Biochemist: Our target is VirK, a protein from Legionella, or possibly one domain of it. The binder is a nanobody, numbered sequentially along its chain.
Target, VirK: MKKSIAFCMFVALNVQAAPLASYEQIVEAVHNGLGIRYVVDWDLCKTSVPEIPPEFSSSYTPDNVIISKKGMLASRGMTYTHEIRQAPGLGPVNQAYVYMLDNNNVLKVINRFLDPVTNIEKMKAVEATCVLGEGVKVFSIA
Starting nanobody: QVQLVETGGGLVQPGGSLRLSCTASGFTFRLYAMTWYRQAPGKQRELVAVINSDGSDTNYTDSVRGRFTISRDNTKNMVYLQMNSLKPEDTAVYYCNVYGSNSWGQGTQVTVSS

Backbone model:
Amino acid sequence: MKKSIAFCMFVALNVQAAPLASYEQIVEAVHNGLGIRYVVDWDLCKTSVPEIPPEFSSSYTPDNVIISKKGMLASRGMTYTHEIRQAPGLGPVNQAYVYMLDNNNVLKVINRFLDPVTNIEKMKAVEATCVLGEGVKVFSIA
Amino acid sequence: QVQLVETGGGLVQPGGSLRLSCTASGFTFRLYAMTWYRQAPGKQRELVAVINSDGSDTNYTDSVRGRFTISRDNTKNMVYLQMNSLKPEDTAVYYCNVYGSNSWGQGTQVTVSS
């Protein structure tokens, strides 16, 4: 009797995370203890300063998410940056930002640009409105 | 190109008043906080006053608080400094600037002397 040696070949699967399709899916992910990550193409969003086009994409992974009973999922943060792409030469800022996703799948983002020493706004706050699946994607994080 | 033109300086007696004007061009003025700086002979340039983009928030260095008022007119691209109760130590060249920028005008001389 000839016994064949089975060669087990492991195939590496390429897994691409799919974005969450709705506010409801995002809330469900958060209630199940998952984190979320925003990926925004700012050129696909409506901004409060259309005369200064963004010309970039970015991501934001909030440390904390607040879900209100009024159908709002909110996160906020602050980051030090040496320069603002839309306003070169403004010098360093603390960029304070709020992300607010509503139950109509609309993301509103407010960016404030504060002087790190005096806390005075160096530039008018920029608001952007993005539609989930158009200008913004949201992924769950295990 | 950012351009800043300061006017309104002059010679005034102690206790007098002056109003400085700054005309700004070459950028979207209404979006930016504006400042006044001053430089006395032999001293470093110092911040005097700041006004945010829509004029809703202002701040002053302690030595001028209550005597100087910064204001702006976004329809005319102008920023102003009303200087009251002037003292000899207010003698300096005054400059307006976009907050945090390195673009400077020629300034306007203020001299407070009897």
How does this design sit?

Structural biologist: All three CDR loops touch VirK's loops. In CDR1, Arg30 forms a salt bridge with the target's Glu51 but lies near the like-charged Lys124. Leu31 nestles against Val49, Ile52 and Lys124, Tyr32 covers Ala87, Leu90 and Met123, and the backbones of Leu31 and Ala33 hydrogen-bond to those of Lys124 and Lys122. In CDR2, Val50 and Asn59 meet Ile120, and Ser53 meets Lys124. In CDR3, Tyr99 contacts Asp115, Ile120 and Lys122 and hydrogen-bonds to Asp115 and Thr118. Nobody has measured binding here: the structures and the effects alike are a prediction model's output.

Biochemist: Call the best design so far the template. Trial 1 is p.Asn52His in CDR2, where Asn52 only grazes the target's Glu121. Is the variant predicted to be better, worse or the same as the template for binding VirK?

Structural biologist: Worse, by prediction. The model finds no reliable placement for His52, so there are no new contacts to read, and the old marginal one doesn't explain the loss. The template is unchanged.

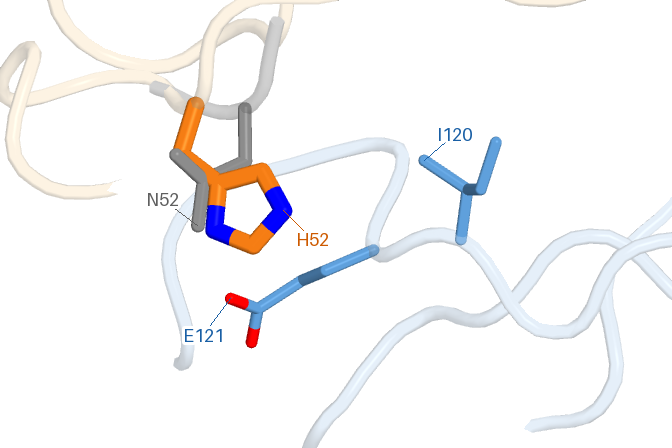
Close-up of p.Asn52His, with the old side chain in gray, the new one in orange and the target's Ile120 and Glu121 in blue. Only one of the repeated predictions is pictured each time, with dashes for its possible hydrogen bonds; the text counts only contacts that most of the models share.

Biochemist: Trial 2 pairs p.Ala33Asp in CDR1 with p.Tyr99Met in CDR3. Ala33 touches Lys122 and bonds to it through its backbone; Tyr99 has the contacts you described. Is the pair favourable or unfavourable for predicted binding?

Structural biologist: Unfavourable, and by a large margin in the prediction. Neither new residue has a trustworthy pose. Because the mutations arrive together, the blame can't be divided between them. The template stays.

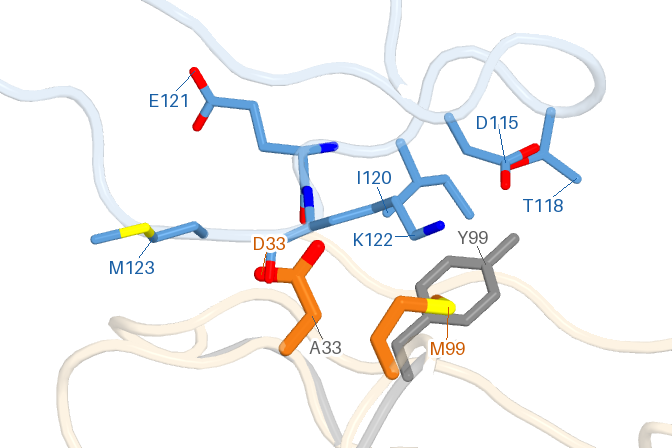
Close-up of p.Ala33Asp and p.Tyr99Met, laid onto the earlier design's pose, with the target's Asp115, Thr118, Ile120, Glu121, Lys122 and Met123.

Biochemist: Trial 3 returns to Asn52, at the edge of Glu121, with p.Asn52Gln. What happens to predicted binding?

Structural biologist: It gets weaker, according to the model. Gln52 has no dependable pose either. Gln keeps the amide but is longer, and His is also bulkier than Asn, so space may be limited here. That is only an inference. Asn52 remains.

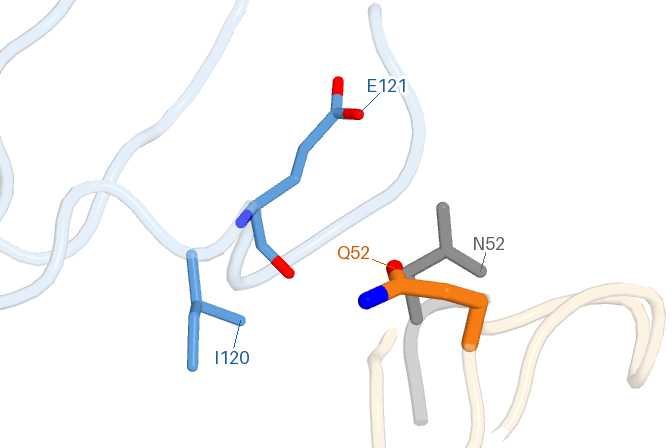
Close-up of p.Asn52Gln, with the target's Ile120 and Glu121.

Biochemist: Trial 4 is p.Tyr32His in CDR1. Tyr32 lies against Ala87, Leu90 and Met123. Would the mutation be expected to tighten or loosen the grip?

Structural biologist: Loosen it, with a large predicted loss. The model can't place His32 reliably. Histidine is smaller and more polar than tyrosine, so it probably suits this largely nonpolar patch less well. Tyr32 stays in the template.

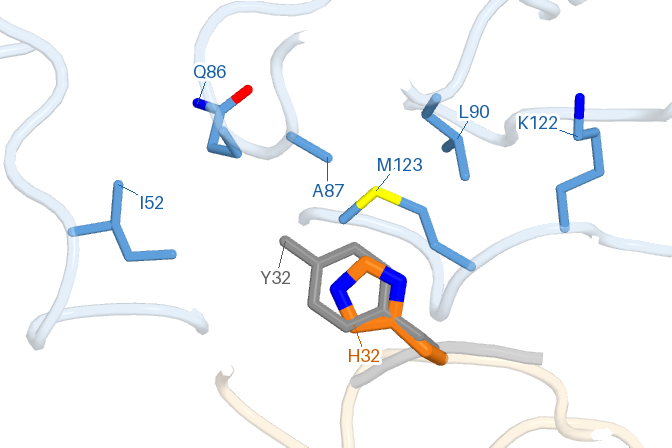
Close-up of p.Tyr32His, with the target's Ile52, Gln86, Ala87, Leu90, Lys122 and Met123.

Biochemist: Trial 5 is p.Ser101Arg in CDR3, where Ser101 just brushes Gly89. What does it do to the predicted interaction?

Structural biologist: It tightens the interaction, in the model's view. Yet Arg101 also just brushes Gly89. Arg30 no longer sits close to Lys124, which removes a like-charge approach, but the contacts don't clearly explain the gain. Arg101 joins the template.

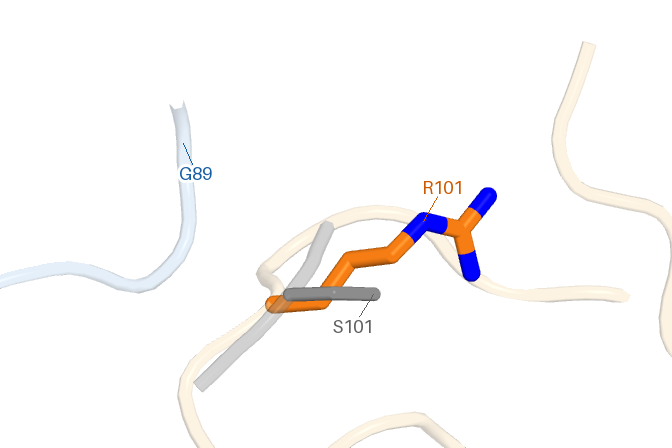
Close-up of p.Ser101Arg, with the target's Gly89.

Biochemist: Trial 6 is p.Gly100Thr, next door in CDR3. Gly100 has slight contact with Gly89, Leu90, Gly91 and Lys122. Does the mutation leave the predicted affinity intact?

Structural biologist: Yes, roughly intact by prediction. Thr100 skims Gly89 and Leu90. Tyr99 loses its hydrogen bond to Thr118 and its contact with Ile120, while the binder's Asp57 gains contact with Ile120 and Arg30 again nears Lys124. The gains and losses may offset each other. Gly100 is kept.

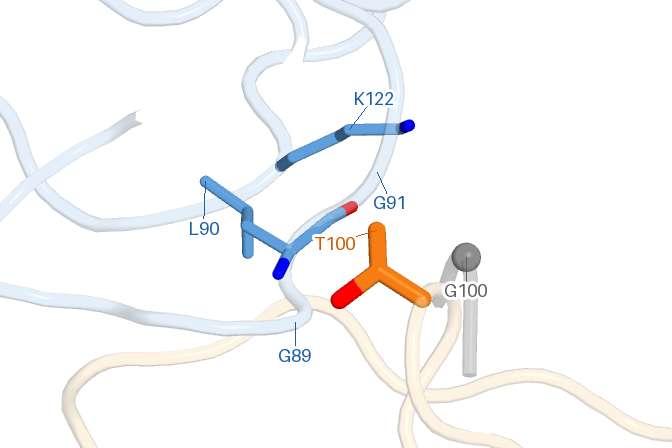
Close-up of p.Gly100Thr, with the target's Gly89, Leu90, Gly91 and Lys122.

Biochemist: Trial 7 is p.Tyr99Lys. In the template, Tyr99 leans on Asp115, Ile120 and Lys122 and hydrogen-bonds to Thr118. Is the variant predicted to be better, worse or the same?

Structural biologist: Much worse, the model says, and Lys99 has no reliable pose. A likely problem is its positive charge close to the target's Lys122. Tyr99 stays.

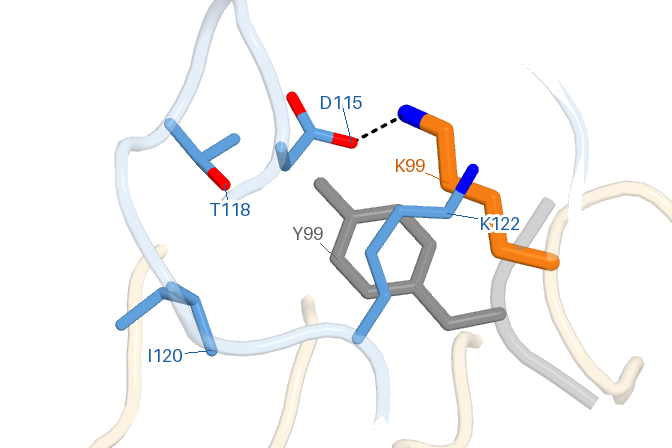
Close-up of p.Tyr99Lys, with the target's Asp115, Thr118, Ile120 and Lys122.

Biochemist: Trial 8 is p.Ala33Gly in CDR1. Ala33 contacts Lys122 through its side chain and bonds to it through its backbone. Favourable or unfavourable, by prediction?

Structural biologist: Favourable. Gly33 keeps the backbone hydrogen bond without the side-chain contact, and the binder's Asp57 now reaches Ile120. Perhaps the smaller residue lets the loops settle more closely. Gly33 enters the template beside Arg101.

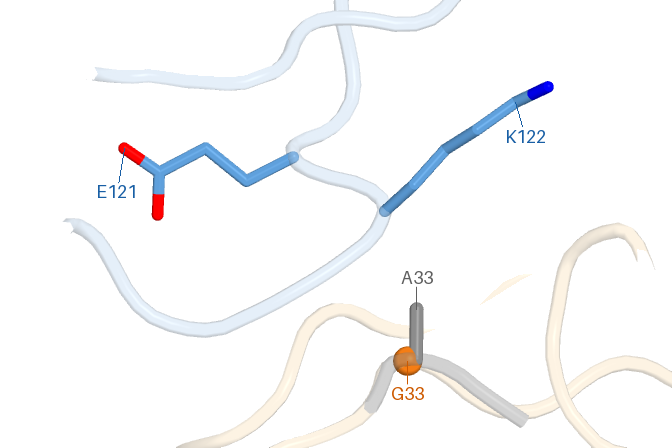
Close-up of p.Ala33Gly, with the target's Glu121 and Lys122.

Biochemist: Trial 9 is p.Ser53Thr in CDR2, where Ser53 rests on Lys124. What happens to predicted binding if we go with it?

Structural biologist: It weakens in the prediction. Thr53 still meets Lys124 and adds Met123, so the contacts don't account for the loss. The template keeps Ser53.

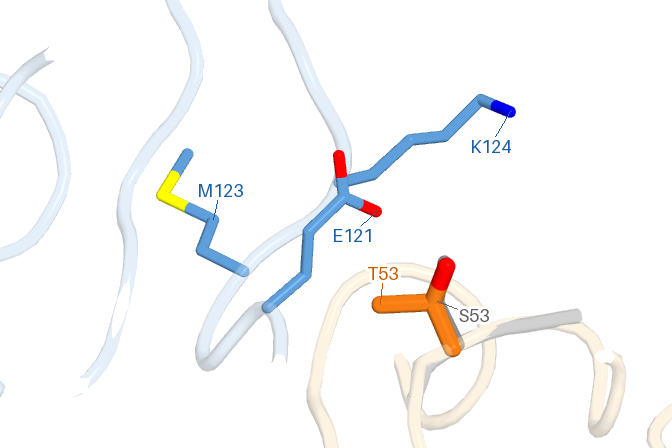
Close-up of p.Ser53Thr, with the target's Glu121, Met123 and Lys124.

Biochemist: Trial 10 is p.Leu31His in CDR1. Leu31 sits against Val49, Ile52 and Lys124, and its backbone bonds to Lys124. Would we expect a tighter or looser grip?

Structural biologist: Looser, by prediction. His31 keeps only the backbone hydrogen bond, and the salt bridge from Arg30 to Glu51 disappears too. Histidine is more polar than leucine, probably a poorer match for Val49 and Ile52. Leu31 stays.

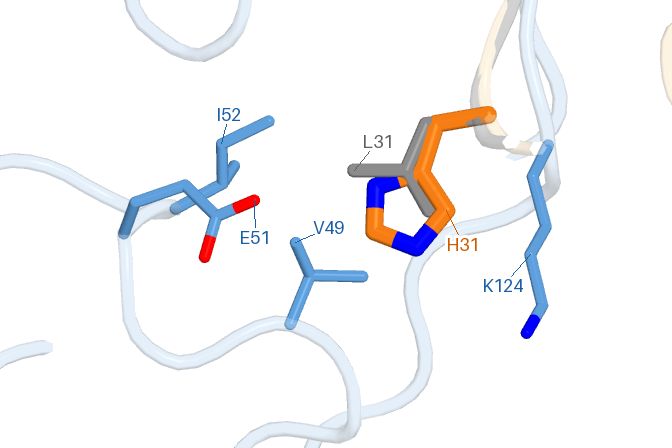
Close-up of p.Leu31His, with the target's Val49, Glu51, Ile52 and Lys124.

Biochemist: Trial 11 combines p.Arg30Ser and p.Tyr99Asp. Arg30 holds the salt bridge with Glu51; Tyr99 touches Asp115, Ile120 and Lys122 and hydrogen-bonds to Asp115 and Thr118. What do they do to the modelled interaction?

Structural biologist: They loosen it, the model predicts. Ser30 makes no lasting contact. Asp99 touches Lys122 but lies near Asp115, where like charges should repel. Val50 gains Thr118. The pair can't be separated, so that repulsion is only a possible cause. Both original residues remain.

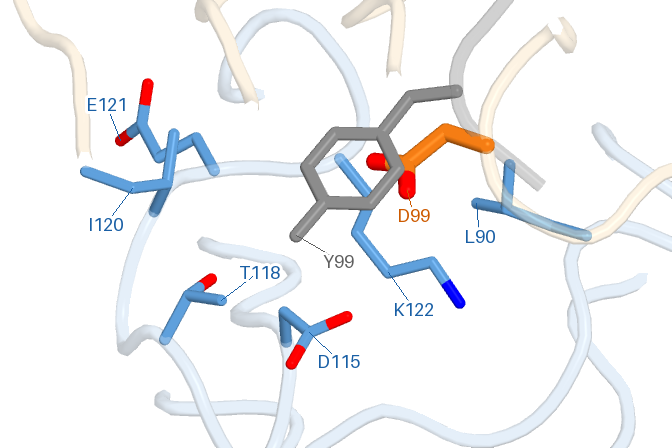
Close-up of p.Tyr99Asp from the paired variant, with the target's Leu90, Asp115, Thr118, Ile120, Glu121 and Lys122.

Biochemist: Trial 12 is p.Arg30Asp alone, reversing the charge that pairs with Glu51. Is predicted affinity left intact?

Structural biologist: Yes, about the same by prediction. Asp30 loses the salt bridge and has only a light touch on Lys124. That opposite charge may compensate, or the salt bridge may contribute little. Arg30 stays in the template.

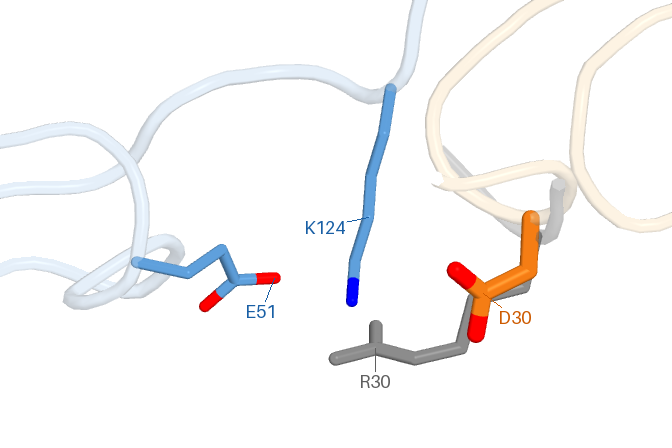
Close-up of p.Arg30Asp, with the target's Glu51 and Lys124.

Biochemist: Trial 13 is p.Asn59Tyr in CDR2, where Asn59 meets Ile120. Is the variant predicted to be better, worse or the same as the template?

Structural biologist: Better, on the model's reckoning. Tyr59 covers both Thr118 and Ile120, and Tyr99 gains contact with Glu121. The large aromatic ring probably offers Ile120 more nonpolar surface than asparagine can. Tyr59 joins Arg101 and Gly33 in the template.

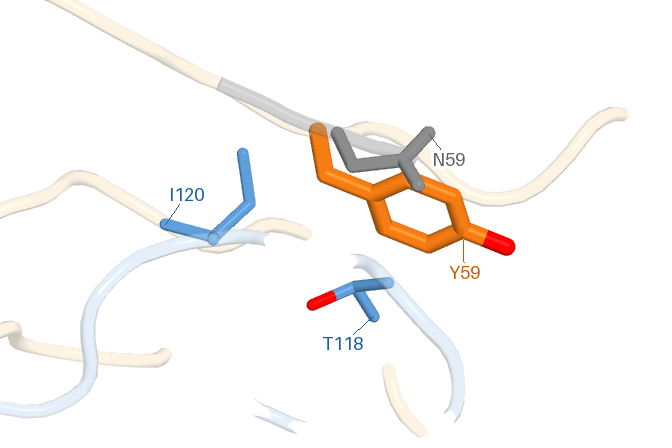
Close-up of p.Asn59Tyr, with the target's Thr118 and Ile120.

Biochemist: Trial 14 is p.Gly100Arg in CDR3. Gly100 lightly touches Gly89, Leu90 and Lys122. Is that favourable or unfavourable for predicted binding?

Structural biologist: Strongly unfavourable in the prediction. Arg100 finds no stable contact. Tyr99 loses both hydrogen bonds and its contact with Ile120, and Arg30 moves near Lys124. A bulky, charged side chain probably disturbs the loop. Gly100 stays.

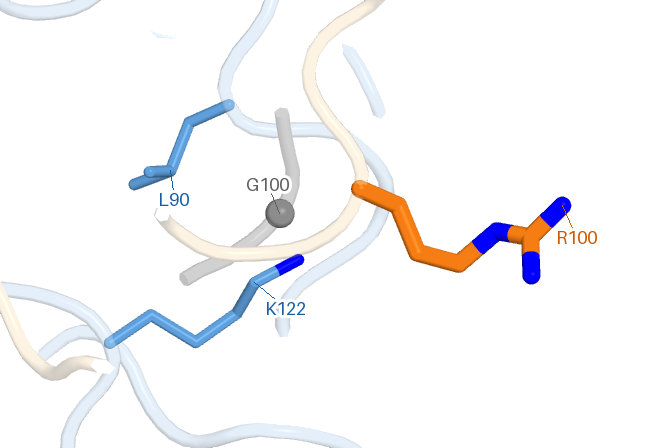
Close-up of p.Gly100Arg, with the target's Leu90 and Lys122.

Biochemist: Trial 15 is p.Arg30Lys, again at the residue paired with Glu51. What happens to predicted binding?

Structural biologist: Nothing much; the model has it roughly unchanged. Lys30 forms the same salt bridge, as its matching positive charge would suggest. The template retains Arg30.

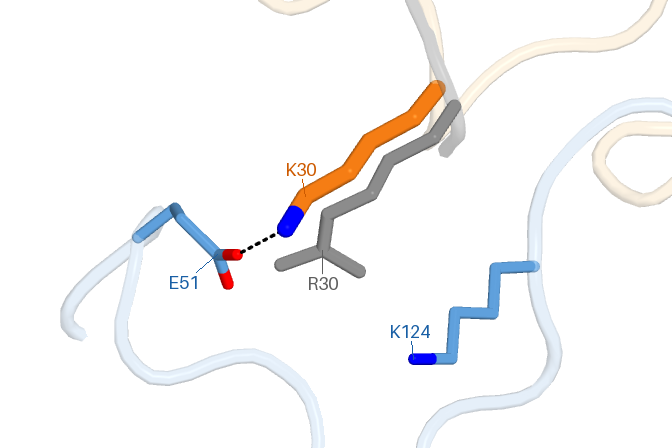
Close-up of p.Arg30Lys, with the target's Glu51 and Lys124.

Biochemist: Trial 16 is p.Tyr99Phe, which removes just the hydroxyl. Tyr99 hydrogen-bonds to Asp115 and Thr118 and touches Asp115, Ile120, Glu121 and Lys122. Would this be expected to tighten or loosen the grip?

Structural biologist: Neither, by prediction. Phe99 keeps all four packing contacts and loses both hydrogen bonds, so those bonds probably add little here. Tyr99 remains.

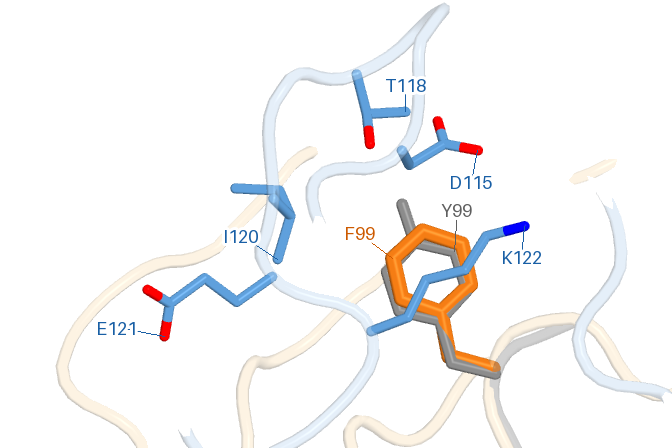
Close-up of p.Tyr99Phe, with the target's Asp115, Thr118, Ile120, Glu121 and Lys122.

Biochemist: Trial 17 joins p.Val98Met and p.Tyr99Thr in CDR3. Val98 has no lasting target contact; Tyr99 has those just listed. What do they do to the predicted interaction?

Structural biologist: They tighten it, according to the model. Met98 reaches Leu90, Thr99 keeps only Lys122, and Tyr32 regains Ala87. Met98's longer nonpolar side chain may make up for what Tyr99 gives away, but neither mutation is tested alone. Both enter the template.

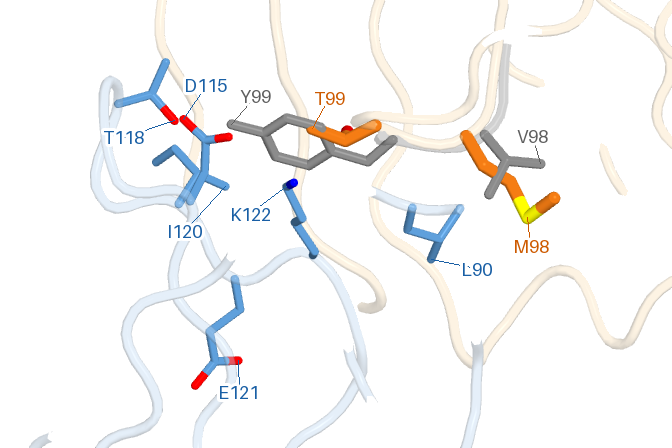
Close-up of p.Val98Met and p.Tyr99Thr, with the target's Leu90, Asp115, Thr118, Ile120, Glu121 and Lys122.

Biochemist: Which design finishes as the overall best?

Structural biologist: This last one, carrying Gly33, Tyr59, Met98, Thr99 and Arg101. Its predicted binding is far better than the start's, and the model is confident of the interface.
Final nanobody: QVQLVETGGGLVQPGGSLRLSCTASGFTFRLYGMTWYRQAPGKQRELVAVINSDGSDTYYTDSVRGRFTISRDNTKNMVYLQMNSLKPEDTAVYYCNMTGRNSWGQGTQVTVSS

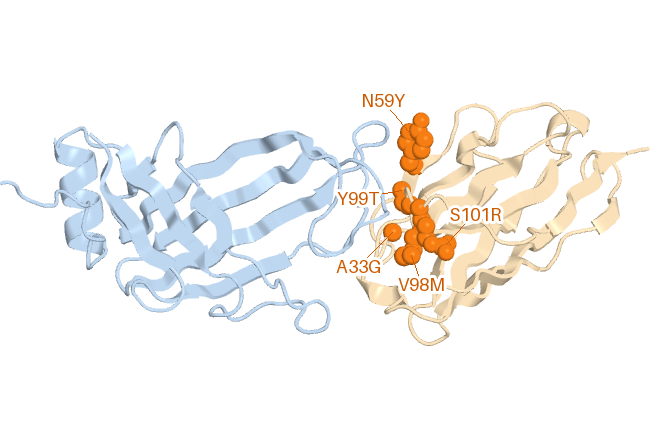
The whole final complex, with the target in pale blue, the binder in pale orange and the side chains that differ from the start as orange spheres.

Biochemist: So what does VirK want from a binder here?

Structural biologist: The predictions favor a nonpolar Leu31 against Ile52 and an aromatic Tyr32 over Ala87, Leu90 and Met123; histidine fails at both. They favor glycine at 33, where the backbone bond to Lys122 survives, and tyrosine at 59 against Thr118 and Ile120. In CDR2, Asn52 and Ser53 are best left alone, since even close relatives lose.

Position 30 is forgiving: lysine and even aspartate are neutral. At 99, avoid lysine, and be wary of aspartate, tested only in a pair. Phenylalanine matches tyrosine there, while threonine is favored only together with Met98, which reaches Leu90. Position 100 tolerates threonine but not arginine. Arg101 helps for reasons the contacts don't show. Whether any of these designs really binds VirK remains unknown.